User: The target is methylmalonyl-CoA epimerase from an Acidobacteriota bacterium, possibly one domain of it: MRIHHLGIAVESLEKAVAVFELLLGRPPDTREEVDDQKVRVASFQVGGSRIELLEASSPDSPIARFIGKRGPGIHHLTLTVDNLQTSLKELERRGVRLVDRSPRVGTGGESIAFLHPSSTANVLIELLEEHDSRKNTSYQEPTSK

The starting design is a 63-residue minibinder: MRRESPLARSLQRLLEDHEFSPEARRYIRRQIRRAERRAERGEGDPRADYFLYINIAQEFLFQ

Co-folded model of the target and the binder:
């Protein structure tokens, strides 16, 4: 199990990128806008993990509402597991509340499930199934071919 | 196949597995119908769908 990525809600992407660029010694690897959800994203690869900085692109963004209610900070965390079905059954048996009681298909076709934040210190955690962790590097998903 | 929306299915299961306020249920049902229409038109956006699900969880499951 490892950290796949961490989403951090920020009030200003420009200011947060400047700090993270200084901290990490390099610029963001990618930037994108997800217009439908009114969010701007700047991402940094950190080891085998990714940090995603999230800024509301308008005042009615869900990111702006998150910040208004809870302040800027960790928005969500994705962890990898070898066998999601088995992990979910064990977690539920041990009293961990689940958002998704069974695996569902994620945006890239991967198998995912969210844990209920009441069980995880108010951090929304996603489990992502990652088969065959032979390298445990950027090759765990064949993004570049 | 492509006529199905993974997002819509996930949101439907979310409604079945959790309690929501009437306002949240109406919003989620509206998003289900929107996702189904977009899938029928081949207009799915996986990145937007990912954030929509996260944002619904953040907004309505932290009560």
């Amino acid at each position: 199990m490892r950290i796949h990525h961490l989403g951090i809600a920020v009030e200003s992407l420009e200011k947060a990128v400047a700090v993270f660029e200084l901290l990490l010694g390099r610029p963001p690897d990618t930037r994108e806008e997800v217009d439908d959800q009114k969010v701007r994203v700047a991402s940094f690869q950190v080891g085998g993990s990714r940090i995603e900085l999230l800024e509301a692109s308008s005042p009615d963004s869900p990111i702006a509402r998150f910040i208004g209610k809870r302040g800027p900070g960790i928005h969500h965390l994705t962890l990898t597991v070898d066998n999601l079905q088995t992990s979910l059954k064990e977690l539920e048996r041990r009293g961990v509340r689940l958002v998704d009681r069974s695996p569902r298909v994620g945006t890239g076709g991967e198998s995912i499930a969210f844990l209920h934040p009441s069980s995880t210190a108010n951090v929304l955690i996603e489990l992502l199934e990652e088969h065959d962790s032979r390298k445990n590097t950027s090759y765990q998903e064949p993004t570049s071919k | 196949m492509r006529r199905e929306s993974p997002l819509a299915r996930s949101l439907q299961r979310l409604l079945e597995d959790h309690e929501f306020s009437p306002e949240a249920r109406r919003y989620i049902r509206r998003q289900i119908r929107r996702a189904e229409r977009r899938a029928e038109r081949g207009e799915g956006d996986p990145r937007a769908d990912y954030f929509l699900y996260i944002n619904i969880a953040q907004e309505f499951l932290f009560q």

Where does it sit?

Reply: All structures and effects here come from computational prediction, not measurement. The binder's third helix lies across target strands bearing nonpolar V34, V41 and F114, with V99, P117 and L124 nearby. The target also offers acidic E32, D36 and E52 near that helix's start, and basic R65, K69 and R70 near its end. Each mutant is compared with the parent, the best design so far.

User: State whether A48->S with F51->I is favourable for binding.

Reply: Unfavourable, as predicted. On helix 3, S48 trades contact with target D36 for a hydrogen bond to Q37. I51 keeps target V34 and Q37 but loses V39, V41 and L54. The ring's reach probably matters, though neither edit is isolated.

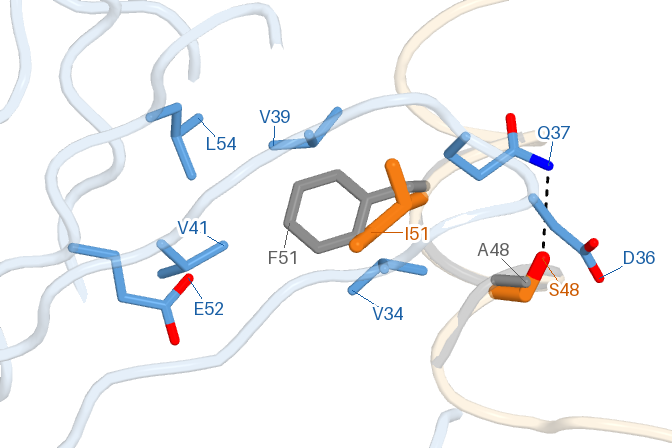
F51->I and A48->S near target V34, Q37 and V41, with old side chains gray, new ones orange and target residues blue. The close-ups each come from a single predicted structure, whose polar contacts are dashed; a bond that most other predictions lack is treated as absent in the text.

User: Is it true that R34->E with Y53->H would leave binding unaffected?

Reply: No, predicted binding drops sharply. On helix 2, E34 loses the salt bridge to target D36, whose charge it now shares. On helix 3, H53 keeps target F114 but loses tyrosine's hydrogen bond to D100 and its contact with R104. Either loss could be responsible.

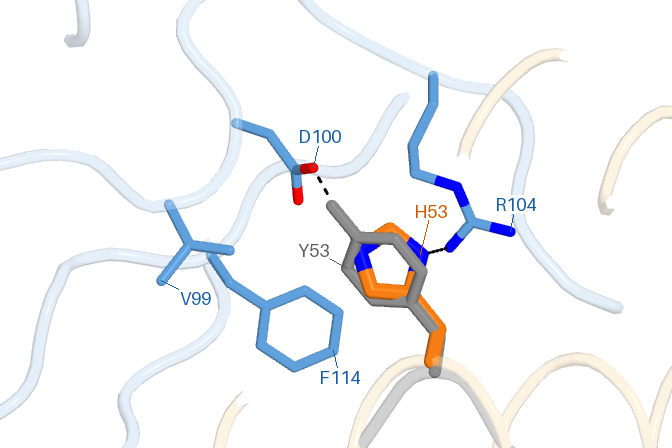
Y53->H near target D100, R104 and F114.

User: What is your best estimate for A57->L?

Reply: It strengthens binding, by this estimate. On helix 3, alanine reaches only target L124, while leucine also meets V99 and F114, apparently filling spare hydrophobic space. This mutant becomes the parent.

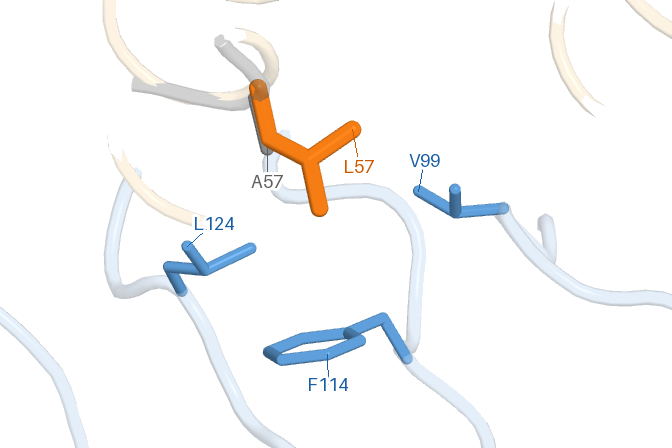
A57->L near target V99, F114 and L124.

User: Explain briefly how Y50->Q changes binding.

Reply: It leaves modelled binding as is. Y50, on helix 3, hydrogen-bonds to target H5 and E126, whereas glutamine only grazes H5 and T107. Those bonds seem dispensable here. The parent keeps Y50.

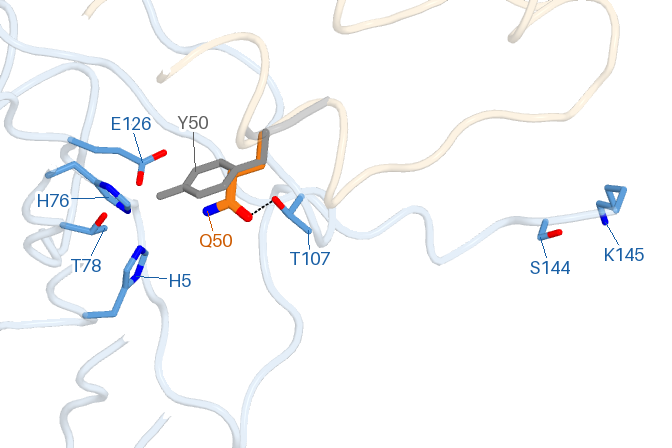
Y50->Q near target H5, T107 and E126.

User: Determine whether binding rises after I54->L with L57->V.

Reply: No, it is predicted to stay flat. On helix 3, L54 adds target H75 and L124 to isoleucine's H76 and F114, while V57 retains all three of leucine's partners. Binder E59 loses its salt bridge to target K69. Gains and losses may cancel, and neither edit is kept.

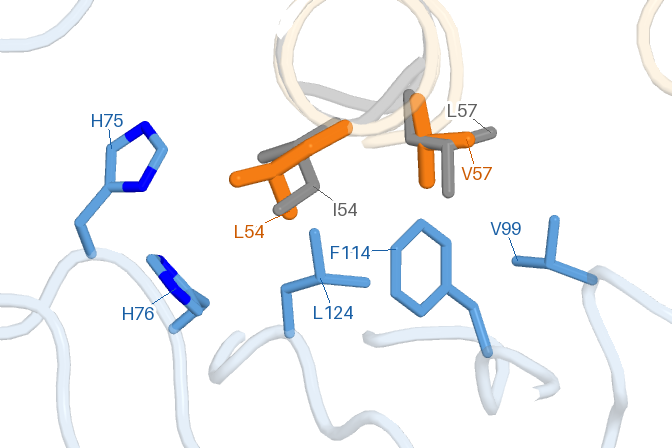
I54->L and L57->V near target H75, V99, F114 and L124.

User: Is L57->V with E59->V favourable or unfavourable?

Reply: Unfavourable, in the model. V57 now reaches only target V99. Late in helix 3, V59 still touches target R65 but cannot form glutamate's salt bridges to R65 and K69. Thinner packing and lost charge pairing may both contribute.

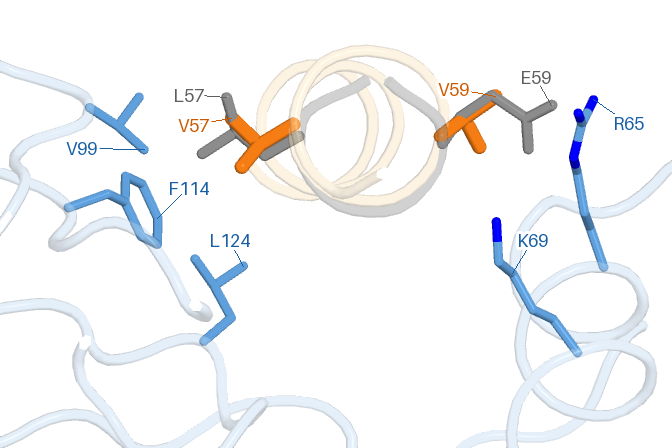
L57->V and E59->V near target R65, K69 and V99.

User: Would I54->L with F62->V leave binding unaffected?

Reply: No, binding is expected to rise. L54 again adds target H75 and L124. In the binder's tail, V62 keeps target P117 and N122 but gives up R70 and L124. A smaller residue may let the helix settle differently, since binder R47, Y50 and Y53 gain packing against target T107, I112 and D100, respectively. Neither edit is tested alone, and both enter the parent.

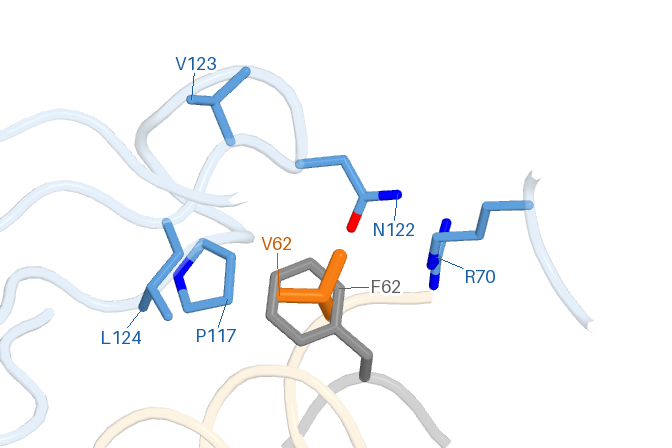
F62->V near target R70, P117, N122 and L124.

User: Does Y50->F with F51->L strengthen, weaken or preserve binding?

Reply: It weakens it greatly, by this estimate. Lacking the hydroxyl, F50 loses the hydrogen bond to target E126 and makes only glancing contacts. L51 loses target V41 and L54. Since glutamine is tolerated at binder position 50, losing the F51 ring is the likelier cause, though unproven.

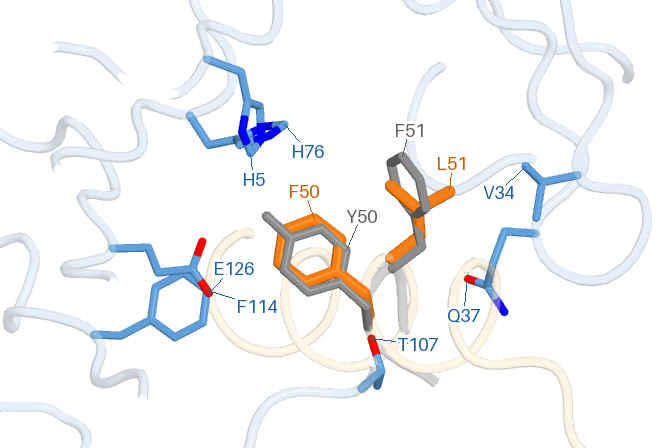
Y50->F and F51->L near target V34, Q37 and E126.

User: What does L52->V with L61->F do?

Reply: It leaves predicted binding much the same, so the parent stands. Both sit on helix 3. V52 touches target Q37 as leucine does, and F61 adds target H116 to V99 and P117. Packing lost at binder R47, Y50 and F51 may offset that gain.

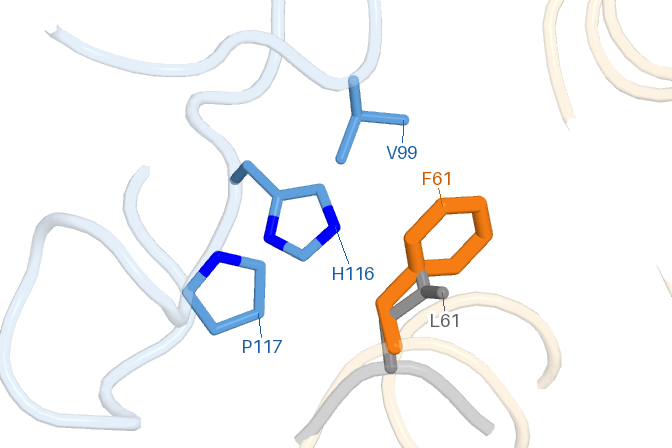
L61->F near target V99, H116 and P117.

User: Does binding rise after L14->F with Y27->F?

Reply: No, computed binding falls. On helix 1, F14 rests against target V99, which leucine only brushes, while binder H18 loses its packing there. Position 27, on helix 2, has no lasting target contact either way. F14 may displace H18, but the contacts give no firm explanation.

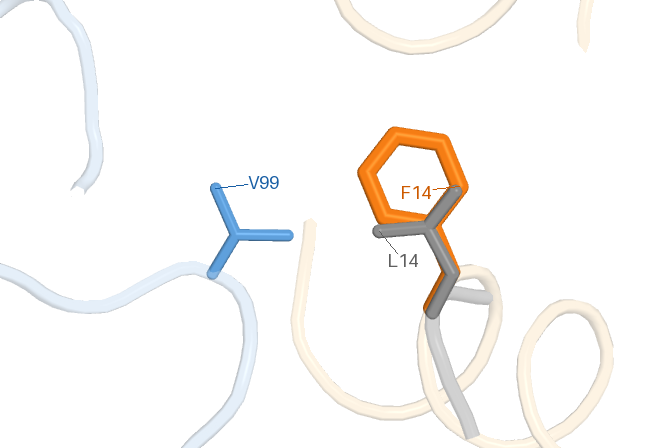
L14->F near target V99.

User: State whether A48->T with Q63->P is favourable or unfavourable.

Reply: Neither; the prediction looks neutral, and the parent stays. T48 touches target D36 just as alanine does. At the binder's end, P63 keeps the backbone hydrogen bond to target R70 and swaps the one to N122 for packing.

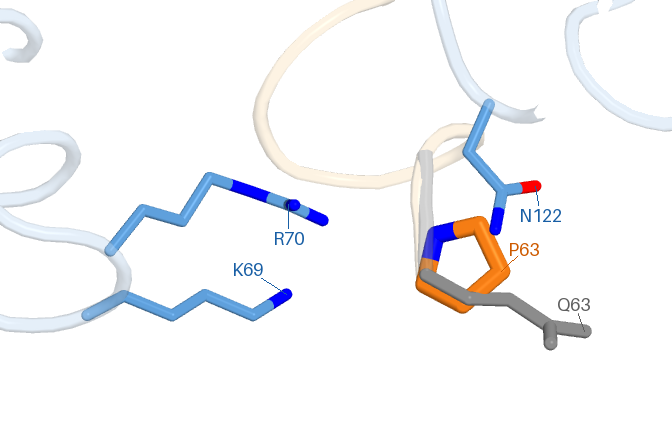
Q63->P near target K69, R70 and N122.

User: Is it true that A48->G with Q58->R would leave binding unaffected?

Reply: No, modelled binding drops. G48 only skims target D36, and glycine tends to loosen helices. On helix 3, R58 keeps target F66 and H75 and adds L124, but loses glutamine's hydrogen bond to the H75 backbone. Binder N55 also loses its bond to target Q37. Either edit could be at fault.

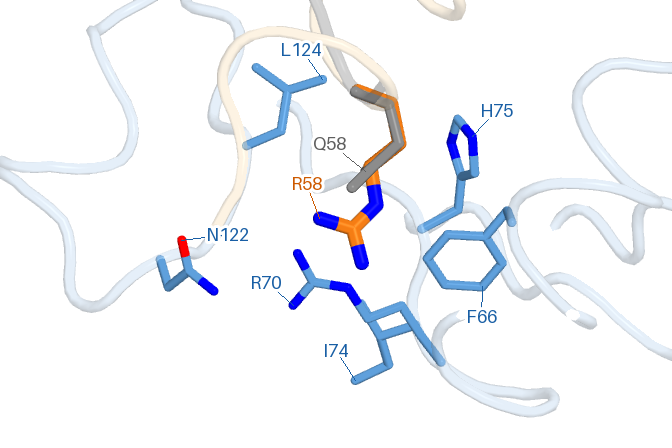
Q58->R near target F66, H75 and L124.

User: Could you estimate the effect of E59->L with L61->W?

Reply: Binding weakens, by this estimate. L59 forfeits the salt bridge to target R65, while W61 adds target H116. Both mutants lacking E59 fare worse, suggesting its charge matters, though each carries a second edit.

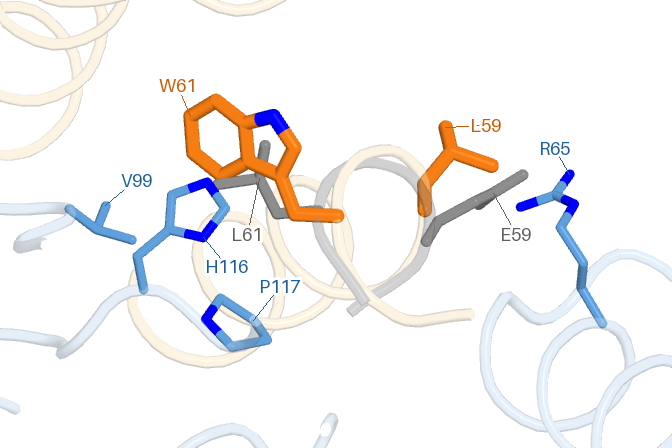
L61->W and E59->L near target R65, V99, H116 and P117.

User: Explain how R38->K with Q63->P changes binding.

Reply: It leaves expected binding as is. On helix 2, K38 forms a salt bridge to target D36, where R38 has no stable contact. Binder R34 already pairs with that residue, so another partner may add little. P63 again lies against target N122. Neither edit is kept.

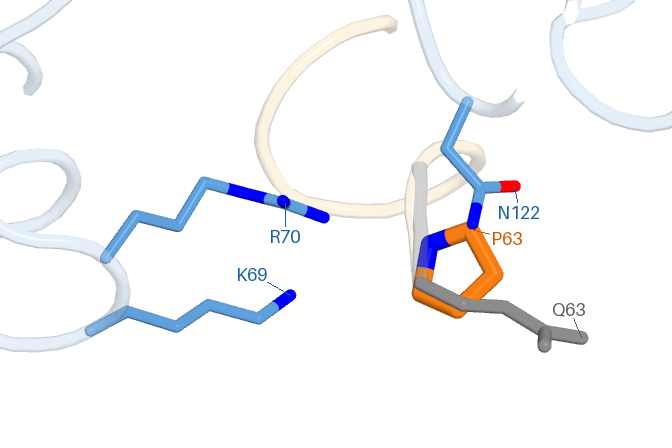
Q63->P beside target K69, R70 and N122.

User: Determine whether binding rises after Q63->P alone.

Reply: No, it stays flat in the prediction. Exchanging a hydrogen bond to target N122 for packing seems an even trade, which suggests A48->T and R38->K are also roughly neutral. The parent keeps Q63.

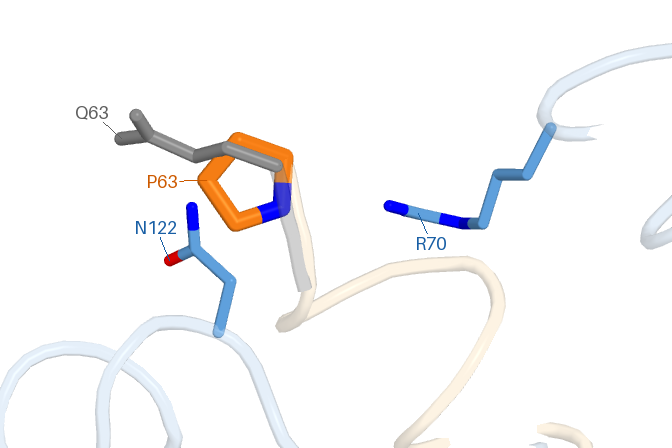
Q63->P near target R70 and N122.

User: Is L52->N with V62->T favourable or unfavourable?

Reply: Neither; computed binding is about level, and the parent stands. N52 still touches target Q37. T62 keeps target P117, loses N122 and gains a backbone hydrogen bond to K69. Both positions appear to tolerate polar side chains.

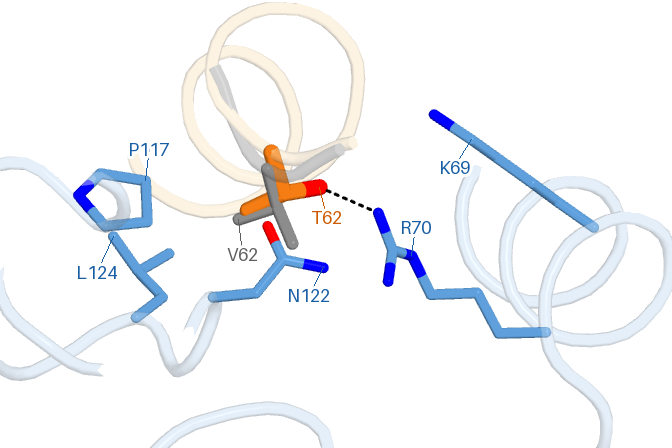
V62->T near target K69, P117 and N122.

User: Which design is best overall?

Reply: The one carrying A57->L, I54->L and F62->V, which has a confidently modelled interface and is predicted to bind far better than the start: MRRESPLARSLQRLLEDHEFSPEARRYIRRQIRRAERRAERGEGDPRADYFLYLNILQEFLVQ

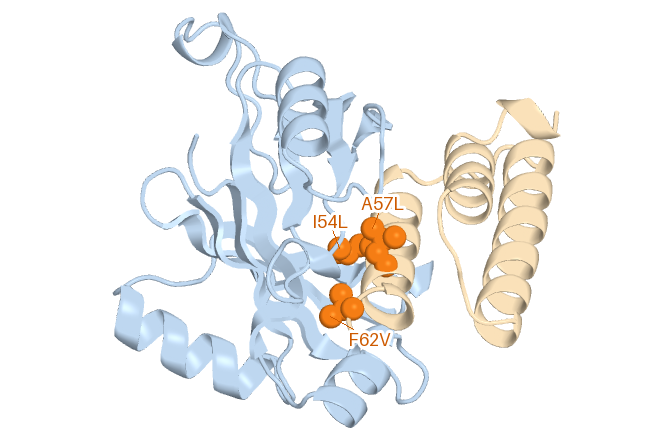
The final complex, with the target pale blue, the binder pale orange and side chains that differ from the start as orange spheres.

User: What does this target want from a binder?

Reply: The predictions favour a hydrophobic face on helix 3: aromatic F51 reaching target V41 and L54, and leucine at 57 against target V99, F114 and L124. They also favour leucine at binder position 54 combined with a small residue at 62.

Around that face, they favour keeping polar partners: binder R34 with target D36, binder Y53 with target D100, binder Q58 with the target H75 backbone, and binder E59 with target R65. Binder positions 52 and 63 look permissive.

They argue against aliphatic replacements for binder F51, nonpolar residues at 59, and breaking those polar pairs, although these warnings all rest on paired edits. Larger rings at 14 or 61 add contacts without any predicted gain in the mutants that carry them.